The target is transcription elongation factor GreA from Thermodesulfobium, possibly a single domain of it: MKEIINLTQEGYDRLKNELEYLRDVKLKEISERIQEAKDFAEDFGNLEYEEAKSEQAMVLARVNELEAQLSNARIIDKDKIEISRVGIGCKVVVKDLNKKTIKEYTILEPIEADPVNGKISFQSPVGKALFGKQVGDEVTVHTPGGQTIKLKVVSIERA

The starting design is a 76-residue minibinder: MKSVNEFAEEARAILSEEHPEQLEEFEELYFVQFGPDGSEEKSGDNYRIFREIAEYFYDLQMRKSKALRRLLKSLQ

Here is the predicted structure of the unmutated complex.
Amino acid sequence: MKEIINLTQEGYDRLKNELEYLRDVKLKEISERIQEAKDFAEDFGNLEYEEAKSEQAMVLARVNELEAQLSNARIIDKDKIEISRVGIGCKVVVKDLNKKTIKEYTILEPIEADPVNGKISFQSPVGKALFGKQVGDEVTVHTPGGQTIKLKVVSIERA
Amino acid sequence: MKSVNEFAEEARAILSEEHPEQLEEFEELYFVQFGPDGSEEKSGDNYRIFREIAEYFYDLQMRKSKALRRLLKSLQ
Repeated sequence: MKEIINLTQEGYDRLKNELEYLRDVKLKEISERIQEAKDFAEDFGNLEYEEAKSEQAMVLARVNELEAQLSNARIIDKDKIEISRVGIGCKVVVKDLNKKTIKEYTILEPIEADPVNGKISFQSPVGKALFGKQVGDEVTVHTPGGQTIKLKVVSIERA
Repeated sequence: MKSVNEFAEEARAILSEEHPEQLEEFEELYFVQFGPDGSEEKSGDNYRIFREIAEYFYDLQMRKSKALRRLLKSLQ
């Protein structure tokens, strides 16, 4: 069974570009390094060869992961994003009721998460708490140390 | 390989020593994504996201922190 991944167009393009780079450029570079290491290896633990083979395995694993993710990907139609409740592809404005500040989060799949830029996974603690909520709803998220953060949903927009 | 939680403890120690004024922002970014207990799942997304958070603070320190540089190397 394959799980559908709902990506923005921008997220899909980024993953596709990474896949193409790894497959078409990086793996070729690594293959060349492996061959060069073999040409000079005679009778030792060829450190360069071993490092190149290790990197090849890591890159191949990433390629396989990207191929699976892209084959299961559905691109979010921005014009059809439901905004009656927080969902994937929503930009949510919340009020931090403790600090009296306004925060803005875009709720996305884990693979598109980028907390520095306000993009959070729907599986993250804040993302989970907000998911499915409506404007006016309040949520409580527990912090390390036992304190709580209270957020009120102020608006839901299409990202 | 260390978990994101273990890397986070290292980052807290580094920031506490070098730039304690940045700890609150670190905890906000980390907590929003990983929560109070962090993540024990060793997924590539979790390591990428944590690395991006750590790089953000490294950049804020004008890339001068040797401790953060070492931590970032461990994440690769």

The binder meets GreA mainly through its second and third helices. Helix 3 follows the target stretch from Pro110 to Val116, largely nonpolar apart from acidic Glu112 and Asp114. Helix 2 reaches a hydrophobic patch formed by the target's Tyr105, Ile120 and Val126, the surface around Thr143 and Ile149, and the positively charged Lys99 and Lys103.

All structures and binding changes here are a model's predictions, not measurements. Each mutant is built on and compared with the reference, the best design so far, which is initially the starting design.

The first mutant, P36V/D45W, changes a loop proline resting on target Thr143 and Pro144, and a helix 3 aspartate against target Ile111. It ranks about the same as the reference. The valine keeps only Pro144, while the tryptophan covers Pro110 as well as Ile111. Either the changes offset each other or neither matters much.

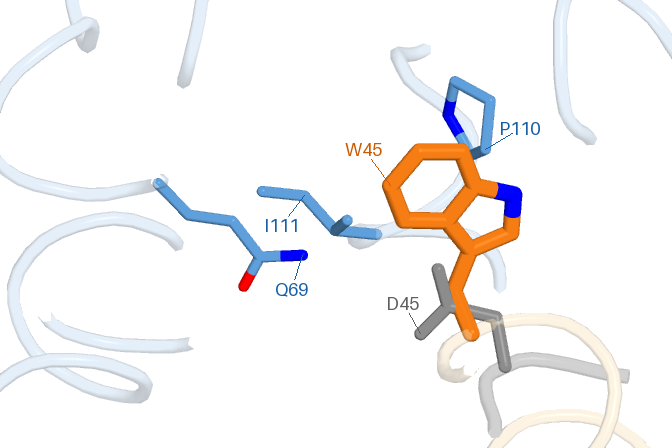
Close-up of D45W near target Gln69, Pro110 and Ile111, with the old side chain gray, the new one orange and target residues blue. In every panel, a dashed line is a polar contact in that particular model; the text goes by what most predictions agree on, which may be fewer bonds.

L29Y puts an aromatic ring on helix 2, where leucine touches target Val116. The ranking hardly moves. Tyrosine reaches target Pro115 too, so there appears to be room for a ring but little reward for it.

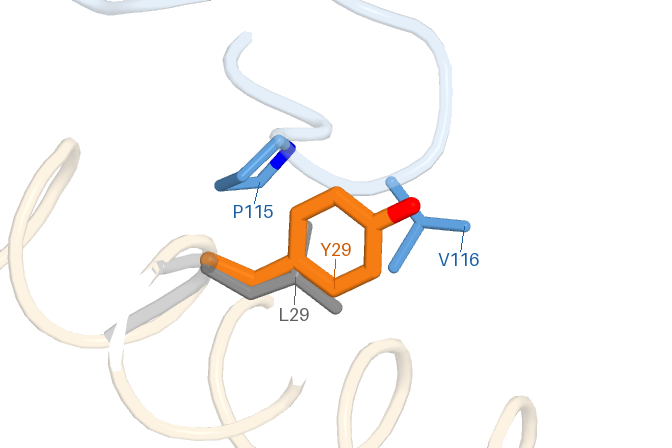
L29Y beside target Pro115 and Val116.

F31L/D45E shrinks the helix 2 phenylalanine lying across target Val141, His142, Thr143, Pro144 and Ile149, and lengthens the aspartate on target Ile111. This mutant ranks level with the reference. Leucine retains just Thr143 and Pro144, and glutamate stays on Ile111 while approaching the like charge of target Glu65. The ring's broad coverage seems dispensable.

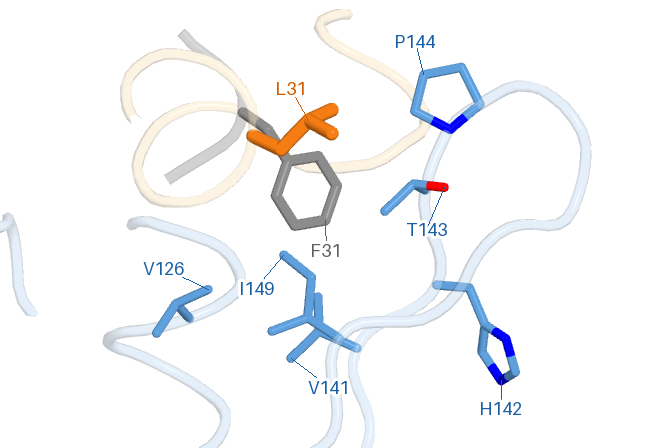
F31L with target Val126, Val141 through Pro144, and Ile149.

E28I/L29H replaces two helix 2 neighbors, the glutamate that forms salt bridges with target Lys99 and Lys103 and the leucine on target Val116. It ranks far worse. The model cannot place this binder reliably, leaving no new contacts to interpret. Lost charge pairing is a plausible cause, but so is a polar histidine facing valine.

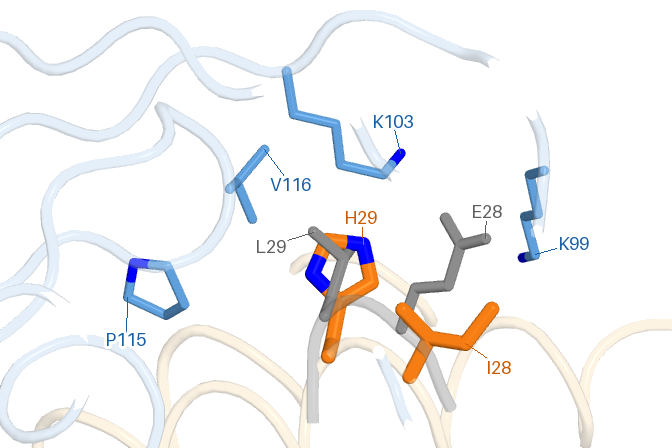
E28I/L29H with target Lys99, Lys103, Pro115 and Val116.

R48L exchanges the helix 3 arginine that hydrogen-bonds to the target backbone at Pro110, Ile111 and Ala113. The result is a worse ranking, again with an uncertain placement. A leucine side chain cannot donate hydrogen bonds, which suggests that arginine's bonds help position the helix.

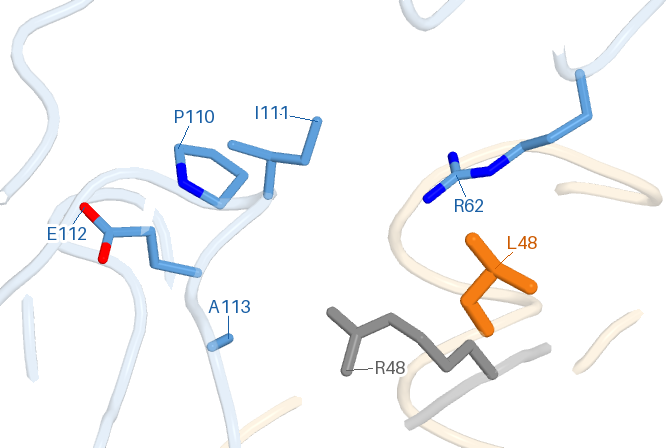
R48L with target Arg62 and Pro110 through Ala113.

Q33N/E52M shortens a helix 2 glutamine lying on target Pro115 and replaces a helix 3 glutamate close to target Asp114. The pair ranks better and becomes the reference. Asparagine only grazes the target, whereas methionine lies against Asp114 and Pro115. Elsewhere, binder Pro36, Asp45 and Arg48 gain packing, and binder Val32 loses a backbone hydrogen bond to target Ser124. Trading charge repulsion for packing is a likely benefit, though neither edit is tested alone.

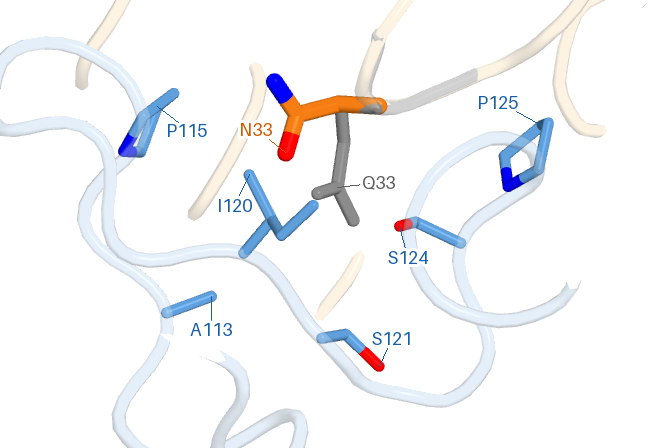
Q33N among target Ala113, Pro115, Ile120, Ser121, Ser124 and Pro125.

P36A alters the loop proline, which now touches target His142, Thr143 and Pro144. There is no real change in rank. Alanine contacts only Pro144, so proline's rigidity and wider reach probably contribute little.

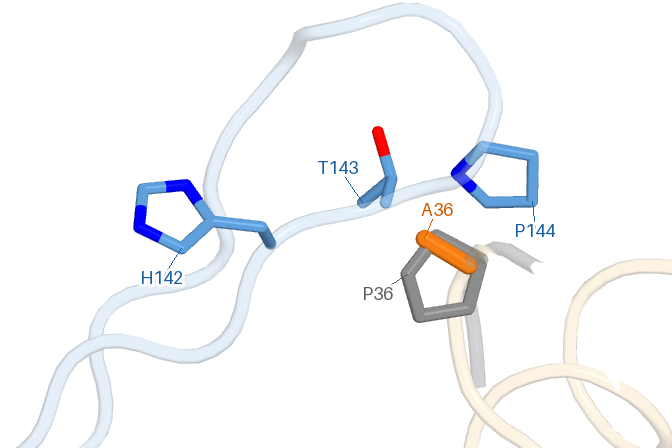
P36A next to target His142, Thr143 and Pro144.

R48K substitutes another positive residue for the arginine, which bonds to the target backbone, leans on Ile111 and sits near target Arg62. Lysine ranks worse. It remains near that like charge but makes neither the hydrogen bonds nor the packing contact, and binder Pro36 loses target His142 and Thr143. Taken with R48L, this points to a need for arginine's flat guanidinium group, which can engage several backbone carbonyls at once.

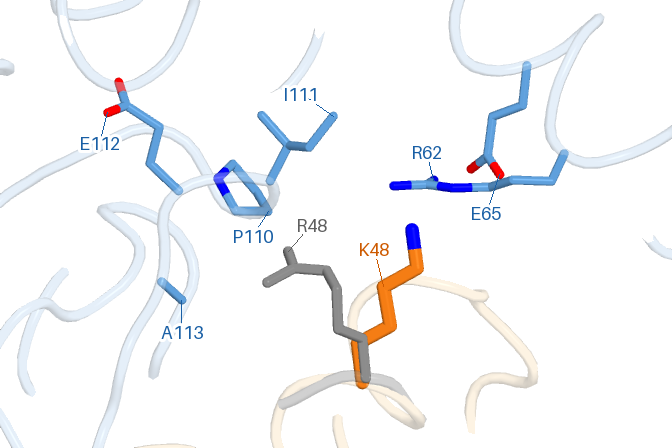
R48K with target Arg62, Glu65 and Pro110 through Ala113.

F31Q puts a polar amide in place of the ring spanning target Val141 through Pro144 and Ile149. It ranks better, and the edit is carried forward. Glutamine touches only Thr143 and Ile149. Binder Val32 gains a backbone-to-backbone hydrogen bond with target Val126, while binder Glu28 gives up its bridge to Lys103. A slimmer, more polar side chain may let helix 2 settle into a better position.

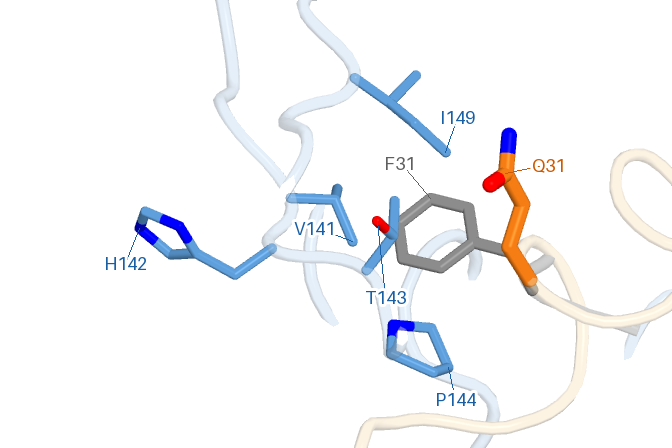
F31Q against target Val141 through Pro144 and Ile149.

E28R/Q76S reverses the charge paired with target Lys99 and shortens the binder's terminal residue, which just brushes target Met58. This combination ranks worse. Arginine sits near the positive target Lys103, and serine makes no lasting contact. Turning attraction into repulsion is the likelier cause, consistent with E28I/L29H, although neither mutant isolates position 28.

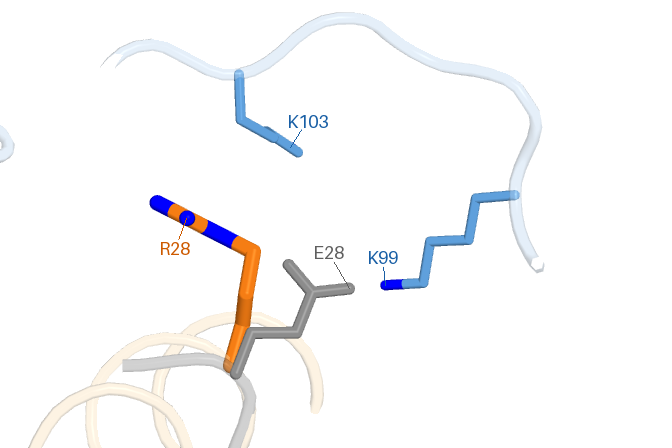
E28R near target Lys99 and Lys103.

V32M lengthens the helix 2 valine nestled among target Tyr105, Ile120 and Val126. The mutant ranks worse than the reference. Methionine keeps Tyr105 and Ile120 and reaches Pro115, but both the packing and the backbone bond with Val126 disappear. The patch seems to suit a compact side chain that lets the backbones approach.

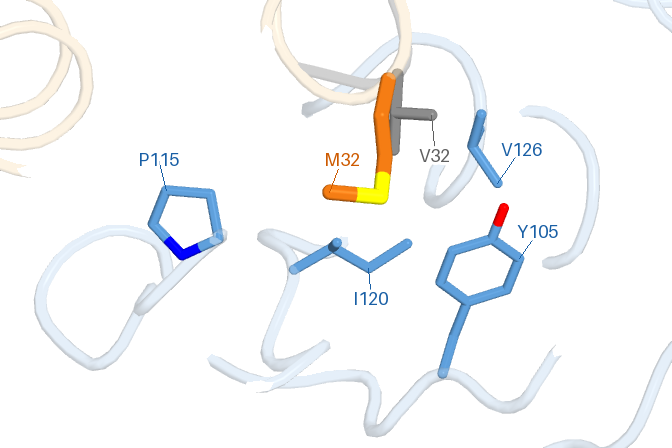
V32M among target Tyr105, Pro115, Ile120 and Val126.

M52Q/Y56M edits helix 3 where methionine covers target Asp114 and Pro115 and tyrosine covers Val116. A worse ranking follows. Glutamine touches only Pro115, the new methionine still meets Val116, and binder Arg48 no longer packs against target Ile111. Thinner nonpolar coverage may be responsible, through either edit or both.

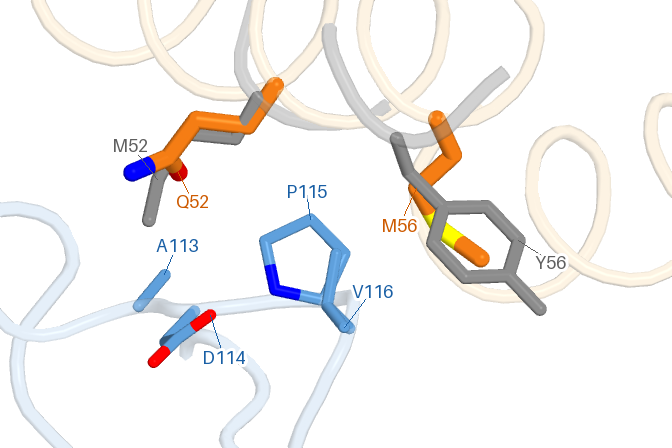
M52Q/Y56M along target Ala113 through Val116.

I49V trims a carbon from the helix 3 isoleucine on target Ala113 and Pro115. The rank is essentially unchanged. Valine loses Ala113 but holds Pro115, which may be the more important contact.

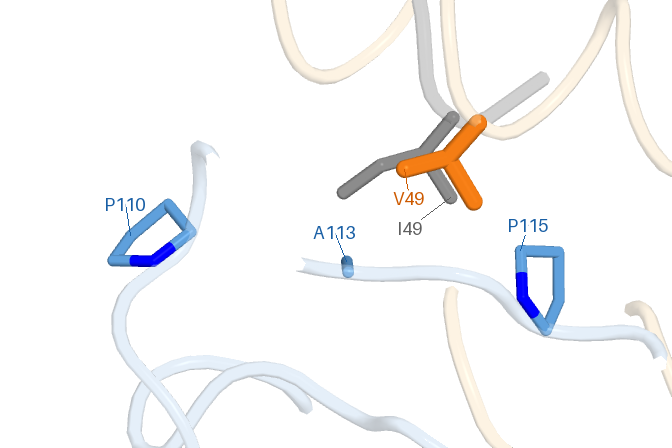
I49V with target Pro110, Ala113 and Pro115.

Q31L makes the side chain on target Thr143 and Ile149 hydrophobic again. It ranks worse. Leucine touches Thr143 and Pro144, as it does in F31L/D45E, and misses Ile149. That loss cannot be the whole story, since phenylalanine reaches Ile149 and also trails glutamine. Polarity or flexibility may be what this position favors.

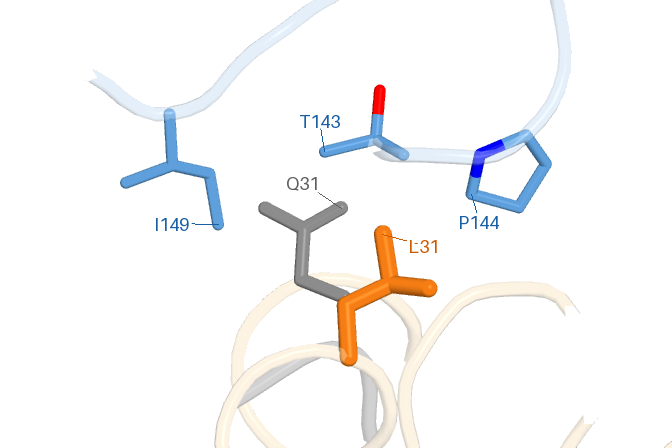
Q31L beside target Thr143, Pro144 and Ile149.

E41Y/G44S changes a loop glutamate and a glycine early in helix 3, neither in steady contact with the target. This mutant ranks better and takes over as the reference. Tyrosine lies against target Pro110, Ser121, Gln123 and Ser124, serine hydrogen-bonds to target Glu65, and binder Asn33 settles onto Pro115. The wider interface probably explains the gain, though each edit's share is unknown.

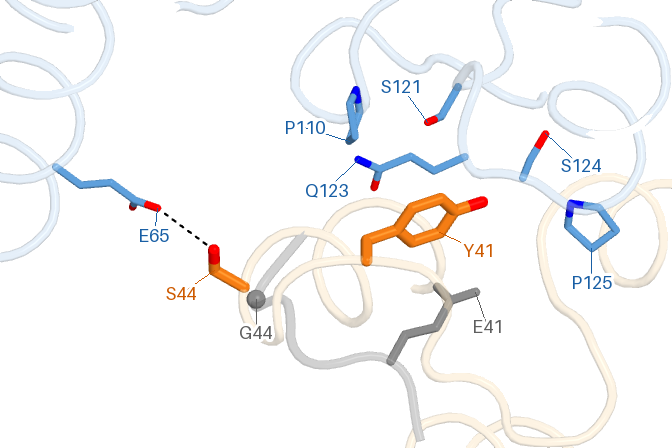
E41Y/G44S, with the old binder laid onto the new pose, near target Glu65, Pro110, Ser121 and Gln123 through Pro125.

P36W/I49Y brings large rings to the proline that now skims target Pro144 and the isoleucine on target Ala113 and Pro115. Together they rank worse. Tryptophan rests on Pro144, and tyrosine adds packing and a hydrogen bond to the backbone at target Pro110. However, binder Tyr41 loses Pro110 and Ser121, and binder Leu29 loses Val116. The added bulk appears to make contacts at the expense of existing ones.

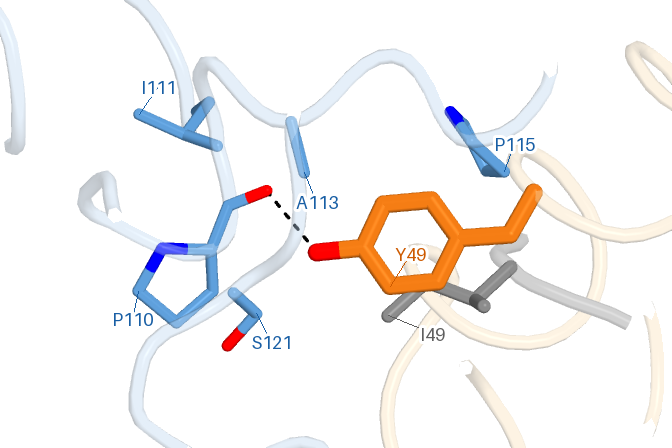
I49Y among target Pro110, Ile111, Ala113, Pro115 and Ser121.

I49T/I53T swaps in threonine for two helix 3 isoleucines, both on target Pro115 and the first also on Ala113. The design ranks far worse. Binder Thr49 keeps only Pro115, and Thr53 scarcely reaches it. Binder Val32 loses its backbone bond and Tyr41 part of its packing. Since the similarly sized valine is tolerated at 49, the likely trouble is added polarity, lost packing at 53, or both.

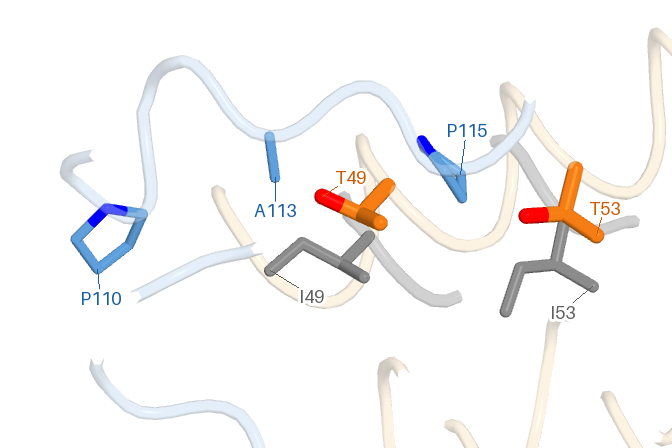
I49T/I53T with target Pro110, Ala113 and Pro115.

E9D/P36A shortens a helix 1 glutamate with no lasting target contact and replaces the proline skimming target Pro144. It ranks on a par with the reference. Aspartate likewise stays out of the interface and alanine only brushes Pro144, so both positions look peripheral.

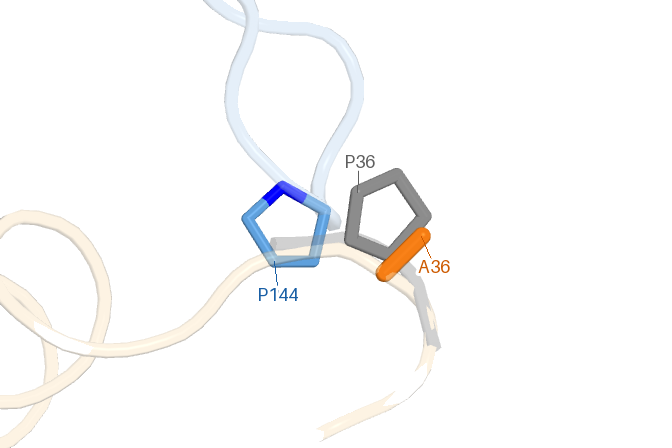
P36A beside target Pro144.

The best design overall carries F31Q/Q33N/E41Y/G44S/E52M. It ranks far better than the start, and its interface is predicted with confidence. Its sequence is: MKSVNEFAEEARAILSEEHPEQLEEFEELYQVNFGPDGSEYKSSDNYRIFRMIAEYFYDLQMRKSKALRRLLKSLQ

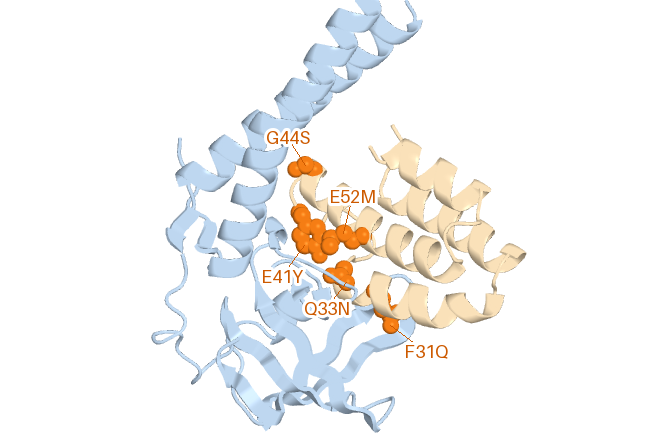
The whole final complex, with the target pale blue, the binder pale orange and side chains that differ from the start as orange spheres.

Against this face of GreA, the predictions favor nonpolar cover around target Pro115, supplied by binder Ile49, Met52 and Ile53, with Leu29 and Tyr56 on neighboring Val116. Valine also serves at 49, and tyrosine at 29. Binder position 48 calls for arginine to bond to the target backbone, and position 32 for a compact valine against target Tyr105, Ile120 and Val126. At 31, glutamine is preferred to phenylalanine or leucine. On the evidence of paired edits, the predictions also favor an acid at 28 facing target Lys99, asparagine at 33, tyrosine at 41 to extend the packing, and serine at 44 to bond with target Glu65. Binder positions 36 and 45 appear more forgiving.

The predictions argue against placing like charges beside target Asp114 or the lysines, lengthening the side chain at 32, putting polar residues on helix 3 over Pro115, and adding bulk that displaces neighboring contacts.